Biochemist: The target is a Methanolobus sulfur transfer protein involved in thiamine biosynthesis: MTITLDIELINSDLSNKKLTVPVDTTYENVLDILGINQETVLLLKDKKAVPIDGIAVPGNLTIMCIASQG

The starting nanobody, numbered sequentially rather than by an antibody scheme, is: QVQLQESGGGLVQAGGSLRLSCAASGRTDNIAAMGWYRQAPGKEREFVATISRAGYAYYADSVKGRFTISRDNAKNTVYLQMNSLKPEDTAVYYCAAFDRSAFEINIRTGGTAYWGQGTQVTVSS

Structural biologist: All structures and effects on binding here are computed, not measured, and reflect a prediction model's assessment of the interface.

Biochemist: The first step is R53I, in the nanobody's CDR2. What happens?

Structural biologist: R53 only grazes target D32. The replacement is predicted to be harmless but no help, so the starting design stays. Isoleucine grazes D32 too, suggesting that neither side chain contributes much.

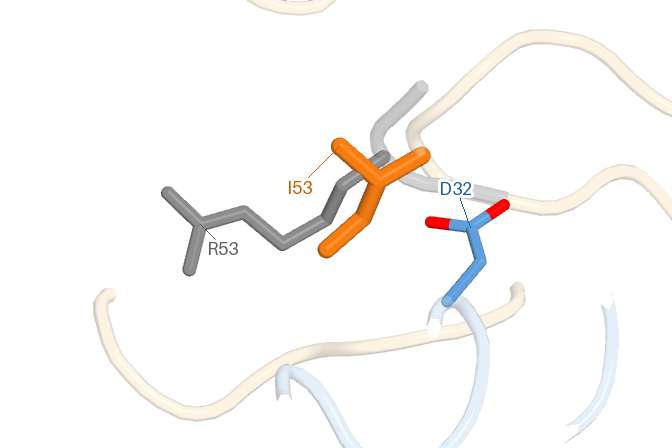
R53I beside target D32, with the old side chain gray, the new one orange and target residues blue. Each close-up shows one of several predicted models, with close polar atoms joined by dashes; a bond that most other predictions lack is treated as absent in the text.

Biochemist: What about Y56N, in the same loop?

Structural biologist: Y56 rests against N29 in a target helix. The variant scores below the start. It cannot be placed reliably, so its contacts are unknown, but asparagine may be too small to substitute for the ring's broad surface.

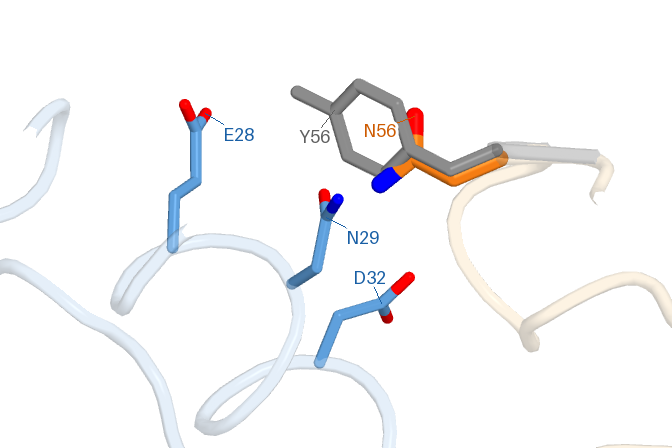
Y56N overlaid on the earlier design's pose, with target E28, N29 and D32.

Biochemist: And R100F, in CDR3?

Structural biologist: R100 lies against target L34 and hydrogen-bonds to the backbone of target G35, while its own backbone bonds to target K17. The variant scores level with the start and is not kept. Phenylalanine retains the K17 bond and lies against both L34 and G35, so packing may compensate for the lost hydrogen bond.

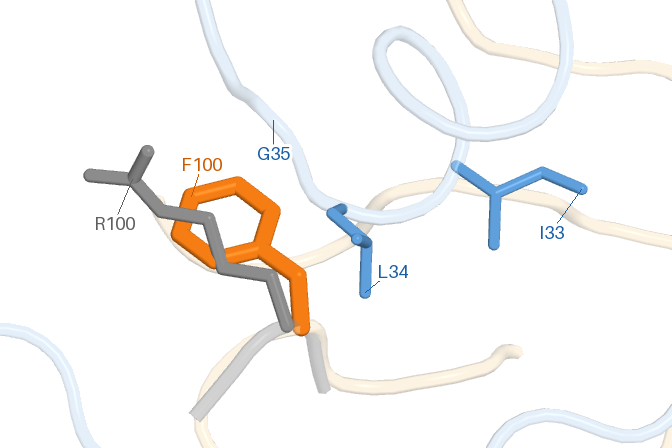
R100F with target I33, L34 and G35.

Biochemist: How does N106S fare, further along CDR3?

Structural biologist: N106 sits against T20 in a target strand. With serine, the design is expected to be a much weaker binder, and no dependable pose emerges. The shorter side chain may lose a close fit against T20.

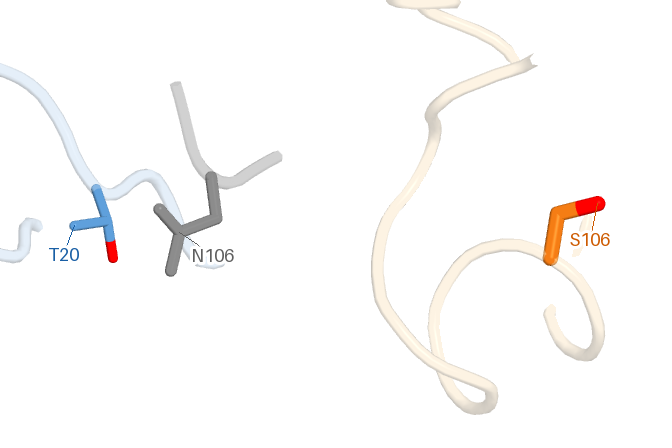
N106S overlaid on the earlier design's pose, with target T20.

Biochemist: What does S52K do in CDR2?

Structural biologist: S52 nestles against target D32 and hydrogen-bonds to it. Lysine comes out far behind in the prediction, with no trustworthy placement. A positive charge might seem to suit aspartate, but there is probably too little room for so long a side chain.

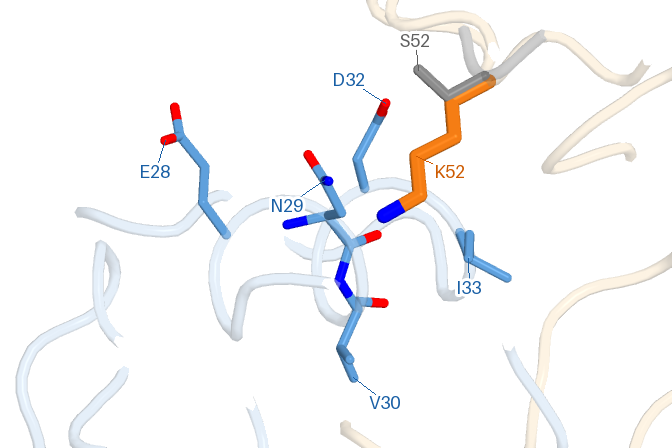
S52K overlaid on the earlier design's pose, with target E28, N29, V30, D32 and I33.

Biochemist: And Y58T, also in CDR2?

Structural biologist: Y58 leans on target P22. This variant scores far above the start and becomes the best design so far. Threonine still meets P22, and binder Y56 now reaches target I33. The smaller residue may let the loop settle better against the helix.

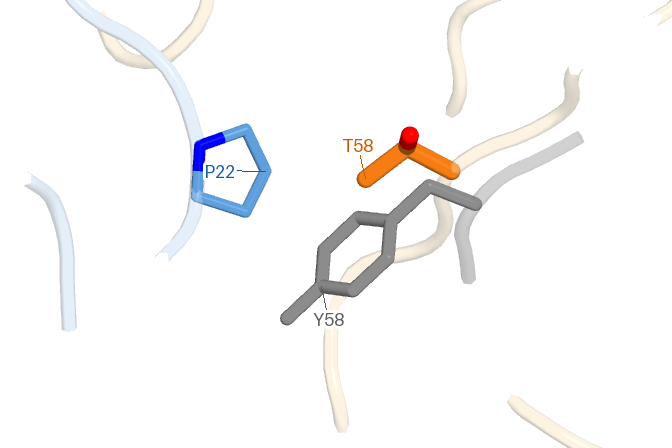
Y58T with target P22.

Biochemist: With T58 carried forward, what does E104Q do in CDR3?

Structural biologist: E104 lies along target K18. The replacement is predicted to be harmful. Glutamine only brushes target K17 and K18, and binder Y56 loses target I33. Removing a negative charge near lysines could matter, though the looser packing may be explanation enough.

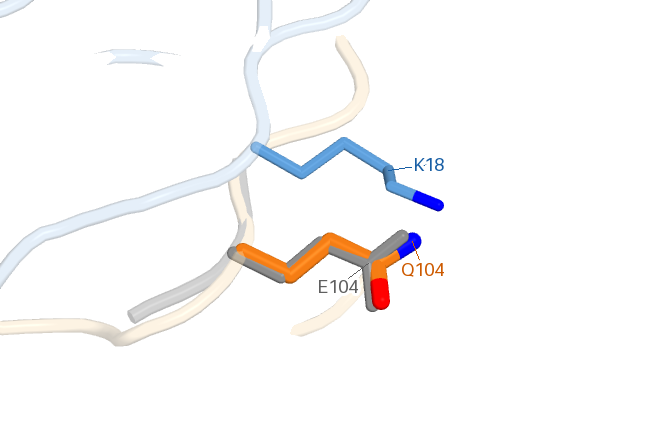
E104Q with target K18.

Biochemist: What about A102E, nearby?

Structural biologist: In the best design so far, A102 hardly meets target K17. Glutamate underperforms badly in silico. Its backbone bonds to K17, as does that of binder S101, and binder F103 gains target N16. Binder R100 trades target L14 for L34, while binder Y56 loses target I33. These mixed changes don't explain so large a drop.

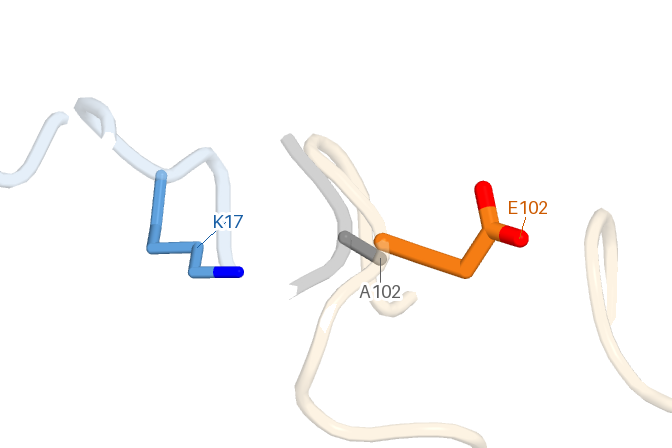
A102E with target K17.

Biochemist: How does I105F compare?

Structural biologist: I105 in CDR3 pairs its backbone with those of target K18 and T20, and its side chain covers target L19. The variant is expected to be a weaker binder. Phenylalanine keeps all this and adds target I33 and L34. I infer that the rigid ring fits less comfortably between strand and helix, despite touching more.

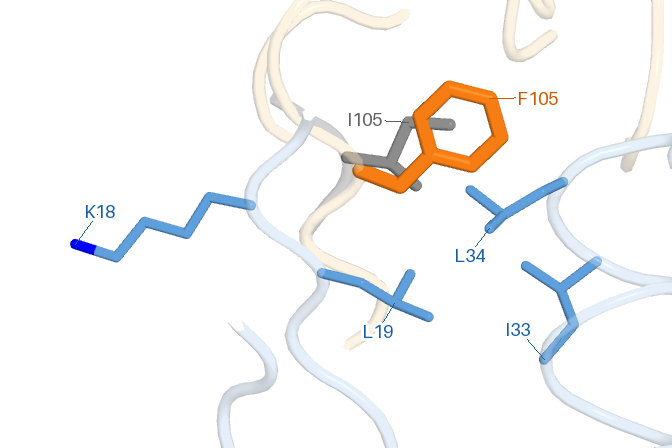
I105F with target K18, L19, I33 and L34.

Biochemist: And R108T, in the same loop?

Structural biologist: R108 rests on target T2. The variant scores far below the best design so far. Threonine still touches T2, but binder Y56 loses target I33, and binder R100 loses its bond to target G35. Arginine may help hold the overall orientation, although the local contact doesn't show how.

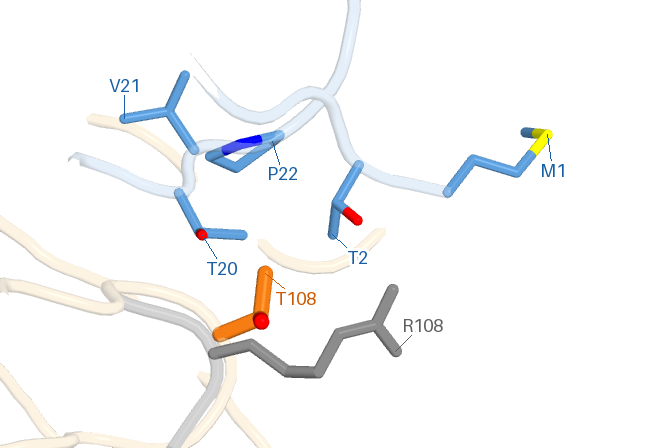
R108T with target M1, T2, T20, V21 and P22.

Biochemist: What comes of F103T?

Structural biologist: At this stage, F103 in CDR3 holds target K18 through a backbone-to-backbone hydrogen bond. Threonine comes out ahead in the prediction and is carried forward. The bond is unchanged, so the contacts offer no explanation. Possibly a small polar residue suits this spot better than a hydrophobic ring with little to bury itself against.

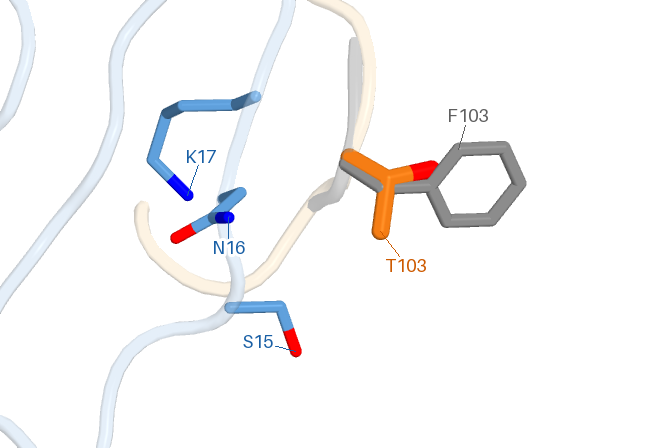
F103T with target S15, N16 and K17.

Biochemist: What does N106S do now that T58 and T103 are present?

Structural biologist: N106 still sits against target T20. Serine is again predicted to be very harmful, and the pose is again uncertain. The same result in both backgrounds suggests that the position itself is sensitive.

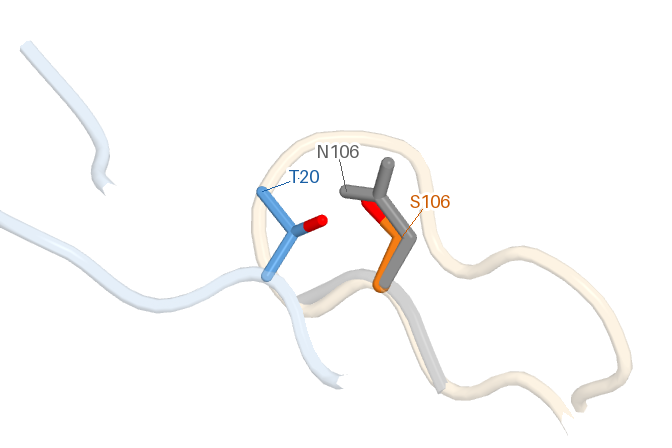
N106S with target T20.

Biochemist: Back in CDR2, what about S52G?

Structural biologist: S52 still touches target D32 and hydrogen-bonds to it. The glycine variant outperforms the best design so far in silico and takes its place. G52 scarcely contacts D32, but the backbones of binder R53 and G55 now bond to that aspartate. Binder A33, in CDR1, also pairs its backbone with that of target I33. Binder Y56 gives up I33, and binder R100 loses its bond to target G35.

Removing the side chain probably lets the loop wrap around D32, whose carboxylate is a natural partner for backbone amides. A tight space here would also account for the lysine result.

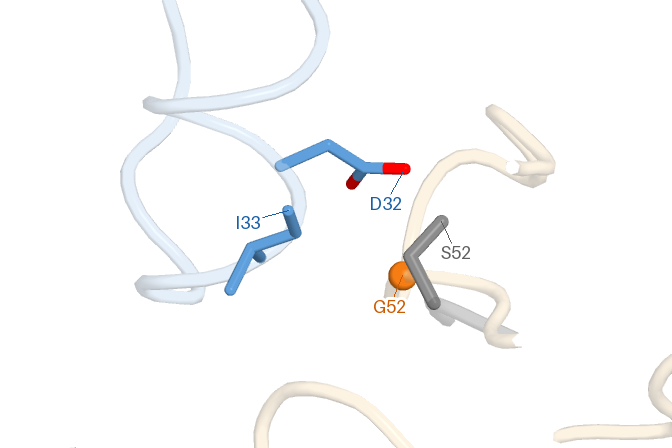
S52G with target D32 and I33.

Biochemist: With G52 in place, how does I105Y fare in CDR3?

Structural biologist: I105 still covers target L19 and pairs with the backbones of target K18 and T20. Tyrosine comes out behind in the prediction. It keeps those contacts and adds target K17 and L34. Binder G52 gains a backbone bond to target D32, but binder E104 comes off K18. As with phenylalanine, an aromatic ring seems too bulky here.

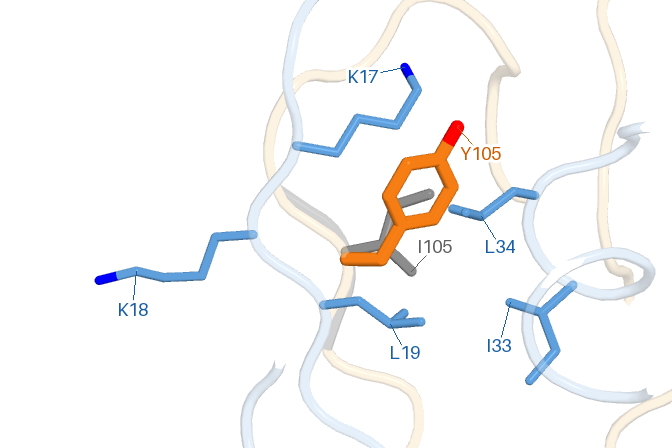
I105Y with target K17, K18, L19, I33 and L34.

Biochemist: And S101D?

Structural biologist: S101, in CDR3, skims target L14 and K17. The prediction is essentially unchanged, so serine stays. Aspartate skims the same residues, and binder A57 gains a backbone bond to target N29. The new charge apparently engages K17 too little to matter.

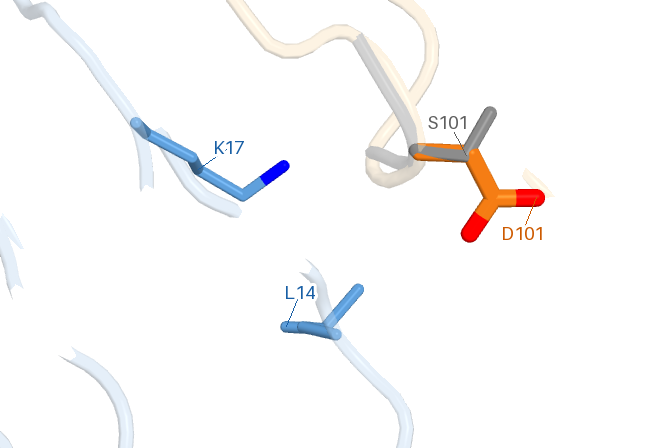
S101D with target L14 and K17.

Biochemist: What does T103N change?

Structural biologist: T103 pairs its backbone with that of target K18. Asparagine scores about the same and is not adopted. It keeps the pairing and adds a hydrogen bond to target S15, while binder R100 regains its bond to target G35. Either small polar residue seems acceptable, and the added bonds may merely replace bonds to water.

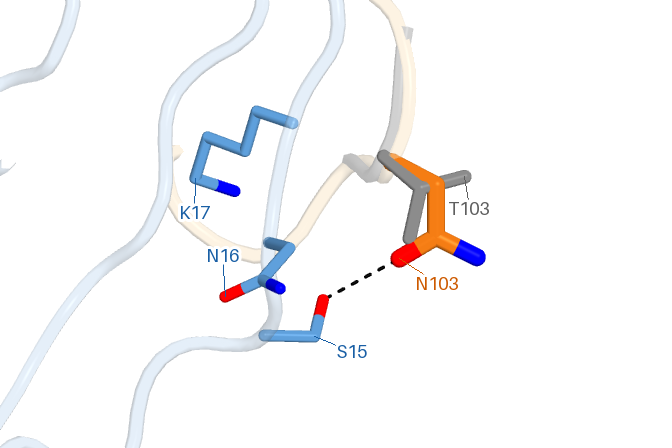
T103N with target S15, N16 and K17.

Biochemist: What about E104Y, next door?

Structural biologist: E104 lies along target K18. Tyrosine is predicted to be harmless, without any gain, so glutamate stays. The ring also lies along K18. Tyrosine and glutamine are both neutral, so packing seems to explain this position better than charge, though the two replacements sit in different backgrounds.

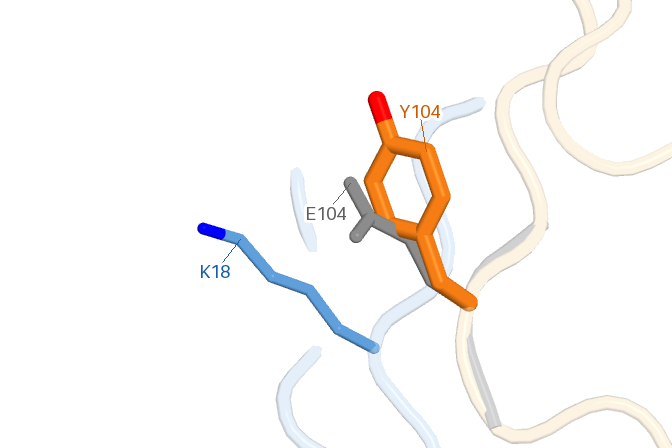
E104Y with target K18.

Biochemist: And N106Y?

Structural biologist: N106 keeps its place against target T20 in the best design so far. The variant scores far below that design. Tyrosine makes only glancing contact with target K18 and T20, binder E104 loses K18, and binder A33 loses its backbone bond to target I33. Since serine also does poorly, asparagine's particular size and shape probably matter.

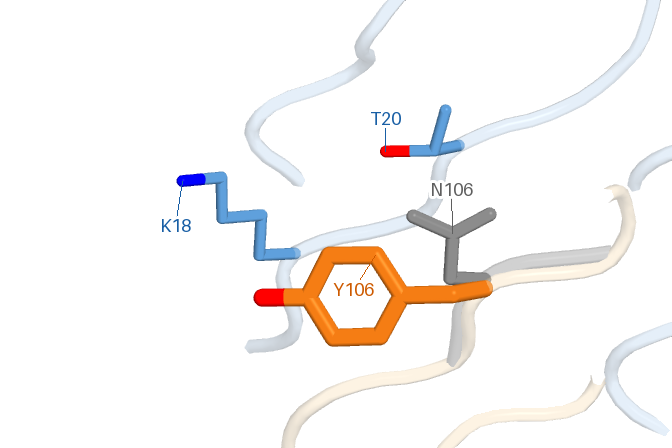
N106Y with target K18 and T20.

Biochemist: Which design ranks highest overall?

Structural biologist: The one carrying S52G/Y58T/F103T, which has a confidently modelled interface and is expected to be a much stronger binder than the start: QVQLQESGGGLVQAGGSLRLSCAASGRTDNIAAMGWYRQAPGKEREFVATIGRAGYATYADSVKGRFTISRDNAKNTVYLQMNSLKPEDTAVYYCAAFDRSATEINIRTGGTAYWGQGTQVTVSS

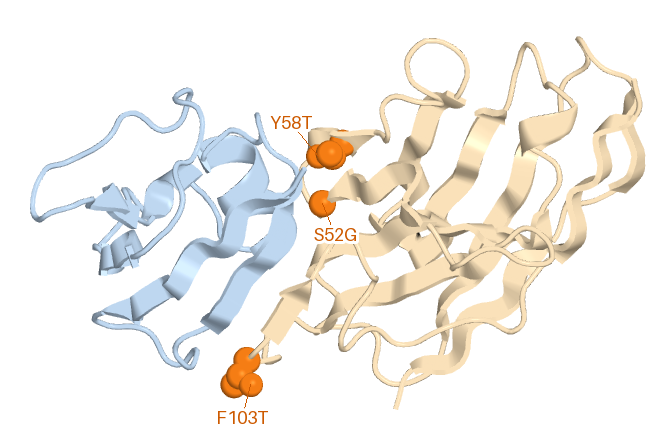
The whole complex, with the target pale blue, the binder pale orange and the S52G/Y58T/F103T changes as orange spheres.

Biochemist: So what does this target want from a binder?

Structural biologist: The predictions favor a CDR3 that runs alongside the target strand, with binder T103, I105 and I107 bonding backbone to backbone with target K18 and T20. Binder I105 covers target L19, and binder I107 covers target V21, P22 and I33. Among the binder residues compared, the preference is for isoleucine at 105, asparagine at 106, arginine at 108, a small polar residue at 103, and a side chain at 104 that can lie along target K18.

Against the helix, they favor a CDR2 whose backbone surrounds target D32. That goes with glycine at binder position 52, tyrosine at 56 against target E28, N29 and D32, and threonine at 58, touching target P22 and bonding to N29. Binder positions 53, 100 and 101 each tolerate the one replacement examined.

The predictions argue against lysine at binder position 52, asparagine at 56, glutamate at 102, glutamine at 104, aromatic rings at 105, serine or tyrosine at 106, and threonine at 108. Side chains that let the backbone fit appear to count for more than extra contacts or an opposite charge placed near a charged target residue.